The surface this binder covers on its target, a rhodanese domain-containing protein from Lactobacillales, is mostly helical. It presents leucine, proline, methionine and phenylalanine side chains among polar and basic ones, with an aspartate-bearing loop alongside.

Target sequence: MYNSVTTKEFMALAEKEPLDVLDLRDPDFVDSFDLLENSKVTRIPLTQLPNRLSQLDKGKTYYLFTEFGGRSKTMAQFLRNKGFQVANVIGGTSAYRRYVAS

Starting design, a 90-residue minibinder: MNIKESIIEMGKAMKNISPKELEKIAEKQQKVAEKYGLKDLDELYEFLRKNRKKYKEDYEMIQSIKDPNTPADNKAIYLILIMQELEESQ

A model of the two together, with the target as the first chain:
């Protein structure tokens, strides 16, 4: 079973405890991802993440966001191959915004 | 080497992926390369360079692939990500 979660599943988990989030989107956007009050968001551009693995803790589970969830799914596989505990958030920040706006 | 062969060669460095799954990924992305008329990494590089406004992150990644100091498993993931973007742009 691969650790991909829907926005609904992610929000249910975040309600129970603080979650560690990786925001992999292009840093040139000023869009805030602050709606995760209980979660710690780390911003690491997708293009730089393979070179910044020392900033990650293998004892933590990270929830990955990209805008639409496709590239973060691929990056989740890469991080698992490196021994990290990760879950891709299906639909990315776009799905998250639609979910919280409904 | 074509795109399929490049993914397989670089992907040998990836742990916890079966040869069968790597072959499946490489075959899929070779079909994408064929739709774009891209024979190899050099043609992919030129395509991304010429279209770098649209493919800013992908151009950055292909430059990393060409860097001899980039580890092979990093090159594999970058190439897979680039081909996924091309697939989704069609």

Binder helix 4 lies against the target's Asp26, Asp28, Thr47 and Arg71, while helix 5 covers a patch that includes the target's Leu46, Pro50, Thr74 and Phe78. All structures here are predicted, and every change in binding is a model's assessment of them, with nothing measured. Each variant is built on and compared with the baseline, meaning the best design so far.

With p.Glu60Tyr, predicted binding comes out far weaker than for the baseline. The binder's Glu60, on helix 4, rests against target Thr47 and hydrogen-bonds to it, whereas tyrosine finds no lasting partner. The bulky ring probably cannot place its hydroxyl where the carboxylate sits, and the mutation is dropped.

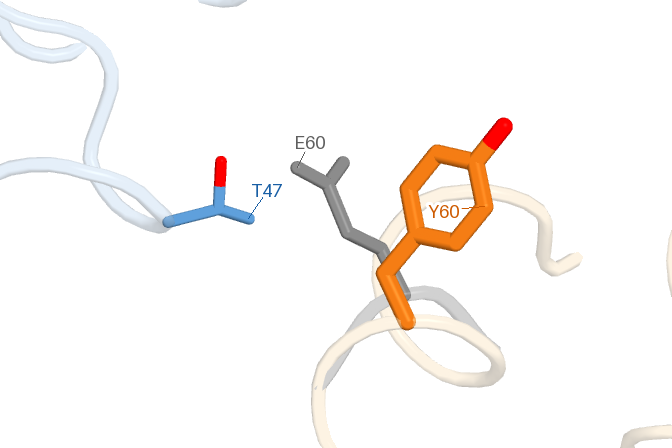
Close-up of p.Glu60Tyr with target Thr47, showing the old side chain in gray, the new one in orange and the target in blue. Throughout, dashed lines are the polar contacts of just the one model drawn; the text counts only contacts that most of the models share.

With p.Ser64Glu in place, the modelled binder appears to outbind the baseline. Ser64, further along binder helix 4, has no consistent contact with the target, while the longer glutamate just reaches target Asn51. Extra reach toward a polar partner may help, though so light a contact is a thin explanation. Glu64 joins the baseline.

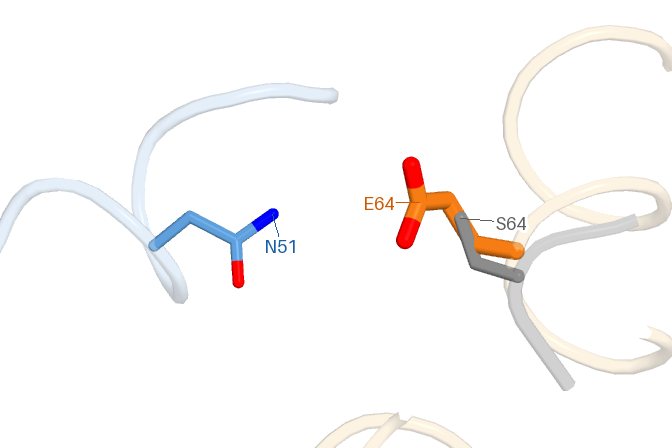
Close-up of p.Ser64Glu with target Asn51.

From what the model says, p.Glu60Lys likely diminishes binding. Lysine still lies against target Thr47 but loses the hydrogen bond, plausibly because it cannot accept one as glutamate does. Around target Asp26, binder Lys56 loses its salt bridge and binder Glu57 gains a hydrogen bond to the backbone. Glu60 stays.

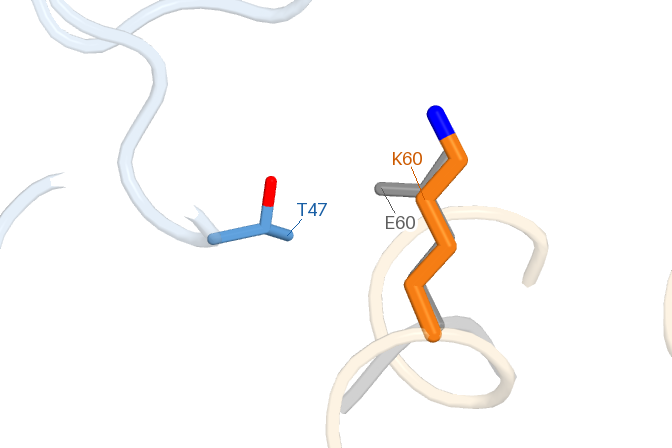
Close-up of p.Glu60Lys with target Thr47.

Judged against the baseline, the p.Leu81Val variant's predicted hold on the target is far looser. Leu81, on binder helix 5, nestles among the target's Leu46, Arg71 and Thr74 and shares a backbone hydrogen bond with that arginine. With valine, the model cannot place the binder reliably. Valine is shorter and less suited to helices, and either trait could matter. Leucine is kept.

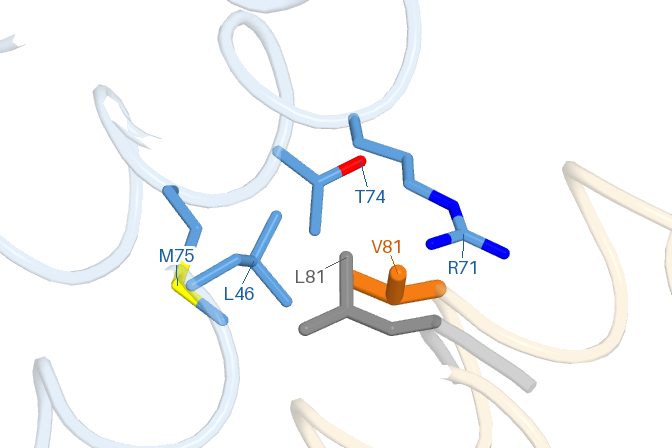
Close-up of p.Leu81Val with target Leu46, Arg71, Thr74 and Met75.

With p.Ile77Ala, computed binding comes out much weaker than for the baseline. At this helix 5 position, both isoleucine and alanine touch target Phe78, but alanine offers far less nonpolar surface. The interface seems to shift in response: binder Asn74 moves from target Pro50 to Phe78, binder Met61 leaves target Thr47, and binder Lys56 loses its bridge to target Asp26. The baseline is unchanged.

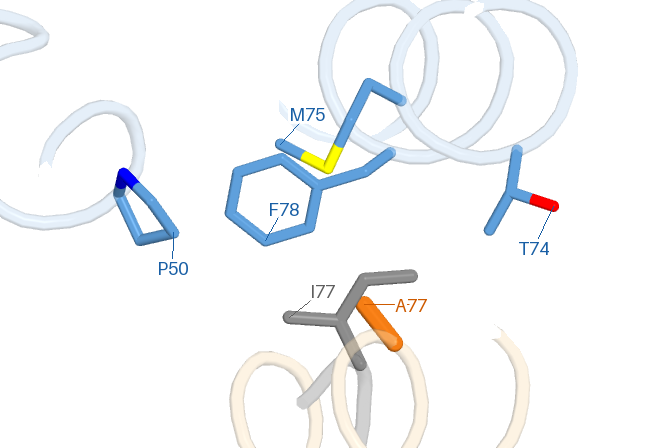
Close-up of p.Ile77Ala with target Pro50, Thr74, Met75 and Phe78.

With p.Ile77Tyr in place, the binder is predicted to underperform the baseline by a wide margin. Tyrosine keeps the contact with target Phe78 and adds the target's Thr74 and Gln77. However, binder Lys56 loses its salt bridges and binder Glu60 its hydrogen bond. The larger ring may gain local contact by nudging helix 4 out of position, and it is not kept.

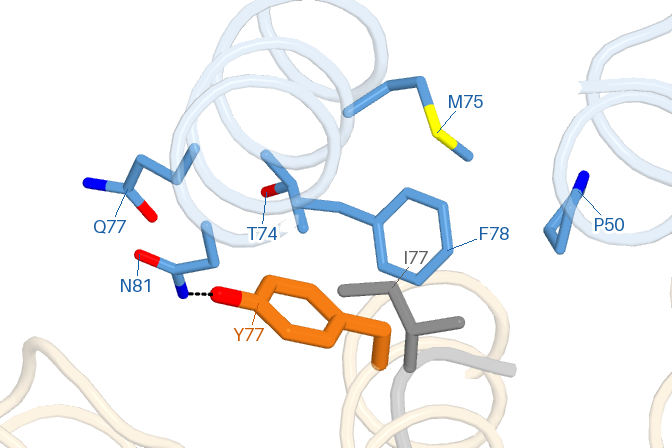
Close-up of p.Ile77Tyr with target residues including Thr74, Gln77 and Phe78.

According to the model, p.Tyr78Gln likely diminishes binding sharply. The binder's Tyr78, on helix 5, lies over the target's Thr47 and Pro50 and hydrogen-bonds to the Thr47 backbone. Glutamine yields no trustworthy bound arrangement. Since it can also form hydrogen bonds, the missing ring is the likelier problem. Tyrosine remains.

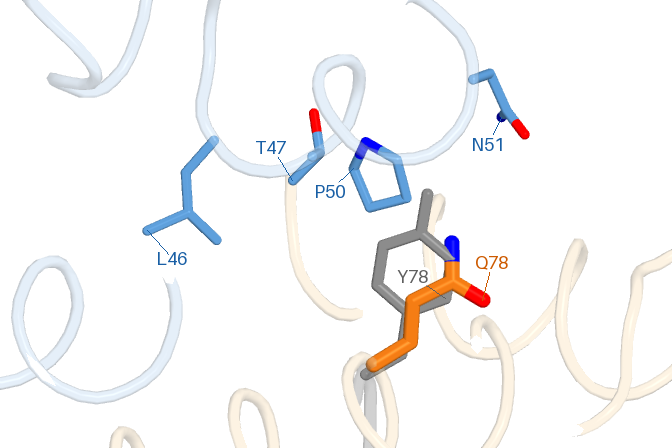
Close-up of p.Tyr78Gln with target Leu46, Thr47, Pro50 and Asn51.

Set against the baseline, the p.Gln84Ala variant's modelled grip is looser. Gln84, on binder helix 5, hydrogen-bonds to target Thr74 and to the backbone of target Gly70. Alanine's methyl group can do neither, and a new contact between binder Met61 and target Leu46 apparently does not compensate. The mutation is set aside.

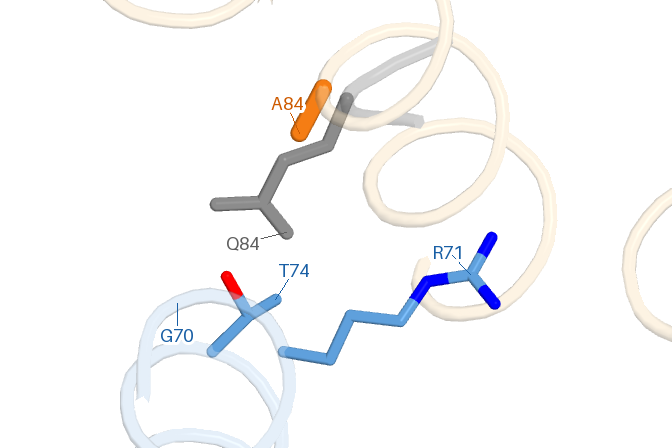
Close-up of p.Gln84Ala with target Gly70, Arg71 and Thr74.

With p.Met14Gln + p.Lys56Tyr + p.Ile77Phe, predicted binding comes out far below the baseline's. Beforehand, the binder's loop residue Met14 grazes target Asn81, its Lys56 pairs with target Asp26 and Asp28, and its Ile77 meets target Phe78. Afterwards the binder's placement is too uncertain to read contacts from. Lost charge and added bulk are both suspects, but this variant cannot separate them, and none of its mutations is kept.

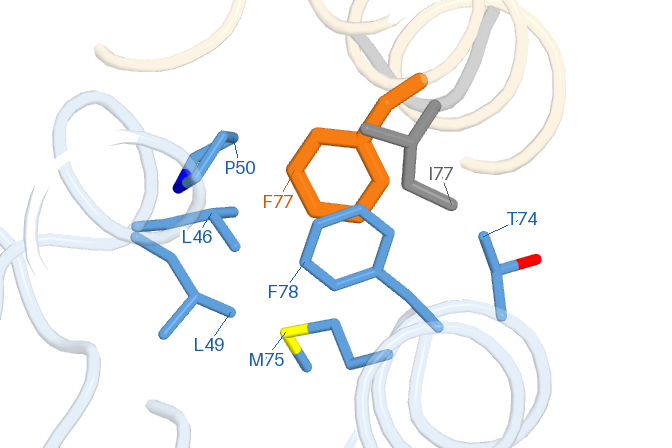
Close-up of p.Ile77Phe with target Leu46, Leu49, Pro50, Thr74, Met75 and Phe78.

With p.Ile77Arg in place, the modelled binder appears to fall far short of the baseline. A long, charged side chain replaces the compact one against target Phe78, and no dependable complex emerges. Together with alanine and tyrosine, this suggests that the site needs both nonpolar character and moderate size. Ile77 stays.

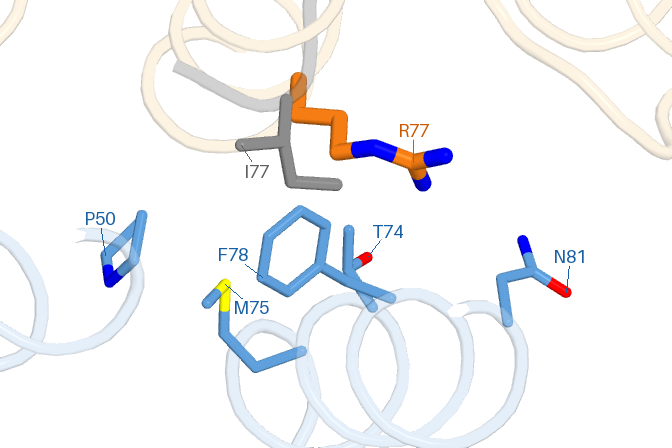
Close-up of p.Ile77Arg with target Pro50, Thr74, Met75, Phe78 and Asn81.

The model indicates that p.Met61Glu likely weakens binding severely. Met61, on binder helix 4, leans on target Thr47, and with glutamate the docking becomes uncertain. Partly burying a charge is costly, and this one would also crowd the binder's acidic Glu57, Asp58, Glu60 and Glu64, so either effect may contribute. Methionine is retained.

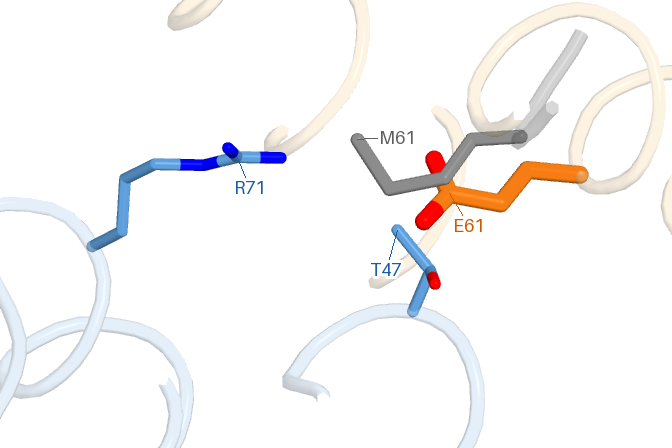
Close-up of p.Met61Glu with target Thr47 and Arg71.

Compared with the baseline, the p.Tyr78Phe variant's predicted hold is neither appreciably firmer nor looser. Phenylalanine gives up the hydrogen bond to the target's Thr47 backbone but still covers Thr47 and Pro50. Read beside the glutamine result, this implies that the ring does most of the work and the hydroxyl is dispensable. The baseline keeps tyrosine.

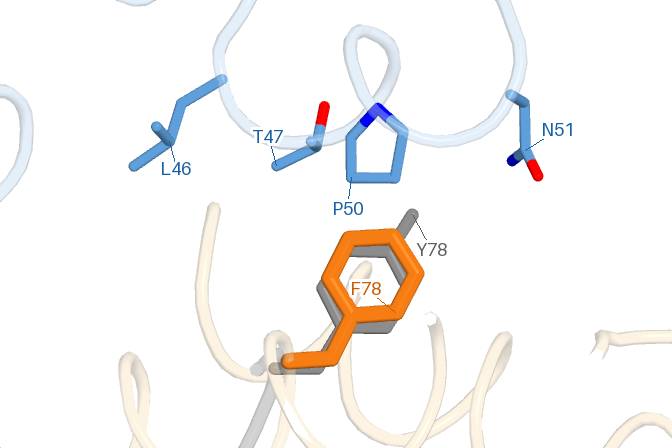
Close-up of p.Tyr78Phe with target Leu46, Thr47, Pro50 and Asn51.

With p.Asp58His + p.Glu60Asn + p.Leu81Phe, computed binding comes out far weaker than for the baseline. The binder's His58 and Asn60 both disengage, giving up a salt bridge to target Arg71 and a hydrogen bond to target Thr47, respectively. Binder Phe81 still meets target Leu46 and Thr74 but trades Arg71 for Met75. Target Arg71 also loses binder Glu57 and pairs with binder Glu88. No single mutation can be blamed for this rearrangement, and all are dropped.

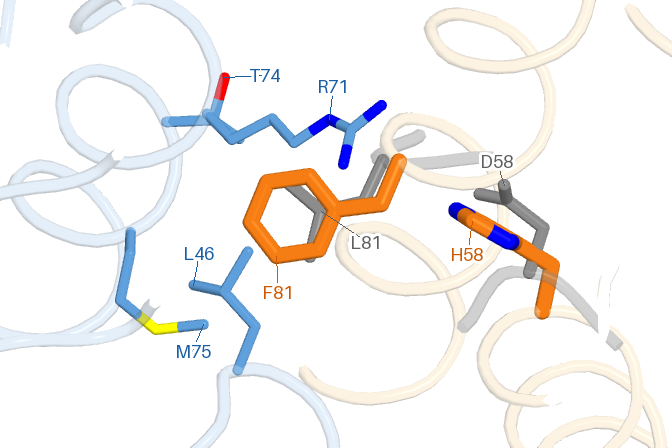
Close-up of p.Asp58His + p.Leu81Phe with target Leu46, Arg71, Thr74 and Met75.

With p.Asn16Gly in place, the binder is expected to outbind the baseline. Asn16, in a binder loop, hydrogen-bonds to the backbone of target Asn81, which glycine only brushes. Elsewhere, hydrogen bonds appear from binder Glu64 to target Asn51 and from binder Asn74 to the target's Pro50 backbone. Glycine's backbone freedom may let the loop relax and the helices settle. Gly16 is carried forward.

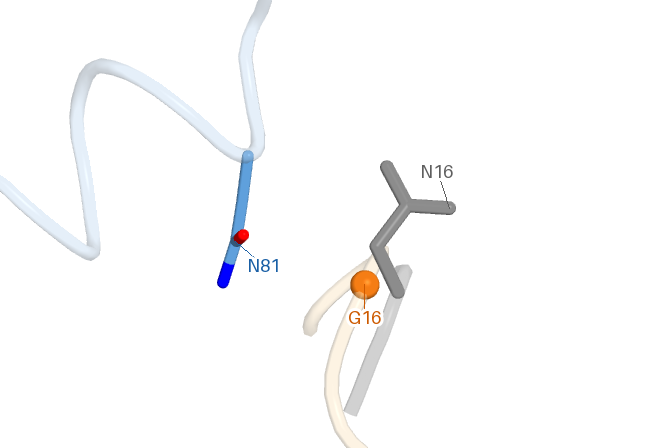
Close-up of p.Asn16Gly with target Asn81.

Going by the model, p.Lys56Tyr likely diminishes binding greatly. Lys56, on binder helix 4, forms salt bridges with the target's Asp26 and Asp28, while tyrosine merely skims target Asp26 and Phe29. This acidic loop seems to need a positive partner. The mutation is damaging even without its earlier companions, and lysine stays.

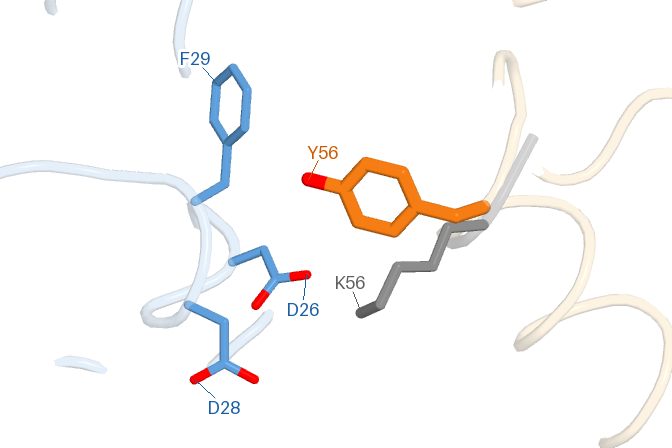
Close-up of p.Lys56Tyr with target Asp26, Asp28 and Phe29.

Judged against the baseline, the p.Ser6Asp + p.Ile7Met + p.Asp67Asn variant's computed hold is firmer. Binder positions 6 and 7 lie in helix 1 and position 67 in a loop, and none engages the target consistently before or after. The hydrogen bonds from binder Glu64 to target Asn51 and from binder Gln84 to the target's Gly70 backbone actually disappear, so the contacts do not explain the gain. The mutations are kept as a group, with their individual effects unknown.

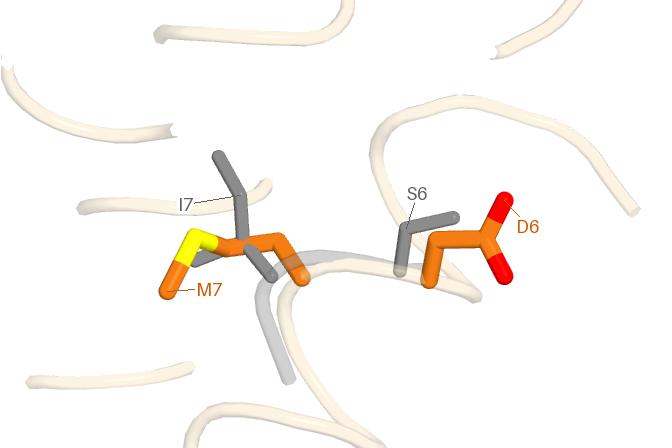
Close-up of p.Ser6Asp + p.Ile7Met, with no target residue near enough to draw.

The best design overall carries p.Ser6Asp + p.Ile7Met + p.Asn16Gly + p.Ser64Glu + p.Asp67Asn. It is predicted to bind far better than the starting design, and its interface is modelled with confidence.

Final sequence: MNIKEDMIEMGKAMKGISPKELEKIAEKQQKVAEKYGLKDLDELYEFLRKNRKKYKEDYEMIQEIKNPNTPADNKAIYLILIMQELEESQ

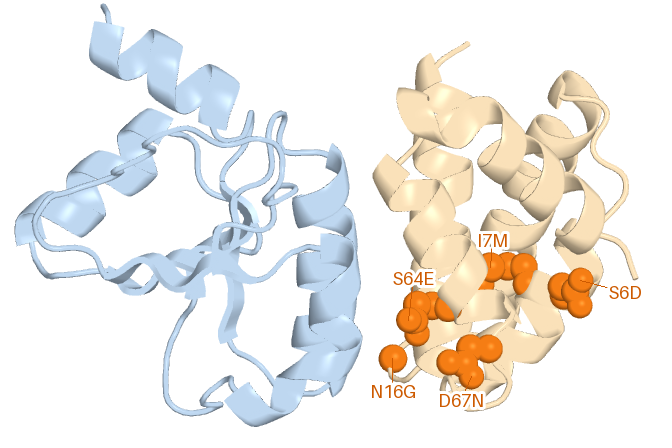
The whole final complex, with the target in pale blue, the binder in pale orange and side chains that differ from the start as orange spheres.

For this target, the predictions favor a closely fitted, largely nonpolar face on binder helix 5. That means isoleucine at position 77 against target Phe78, an aromatic ring at 78 (tyrosine or phenylalanine) over target Thr47 and Pro50, and leucine at 81 among target Leu46, Arg71 and Thr74. Glutamine at binder position 84 adds a hydrogen bond to target Thr74.

On helix 4, they favor a positive Lys56 facing the target's Asp26 and Asp28, with a hydrogen-bonding Glu60 and a nonpolar Met61 at target Thr47. The binder's acidic Glu57 and Asp58 pair with target Arg71, though neither is tested alone. The predicted gains come from the margins of the interface or beyond, including glutamate at binder position 64 and glycine at 16. Within the interface, the predictions argue against shrinking binder residues 77 or 81, putting a bulky ring at 56, 60 or 77, introducing charge at 61 or 77, reversing the charge at 60, or removing the ring at 78 or the amide at 84.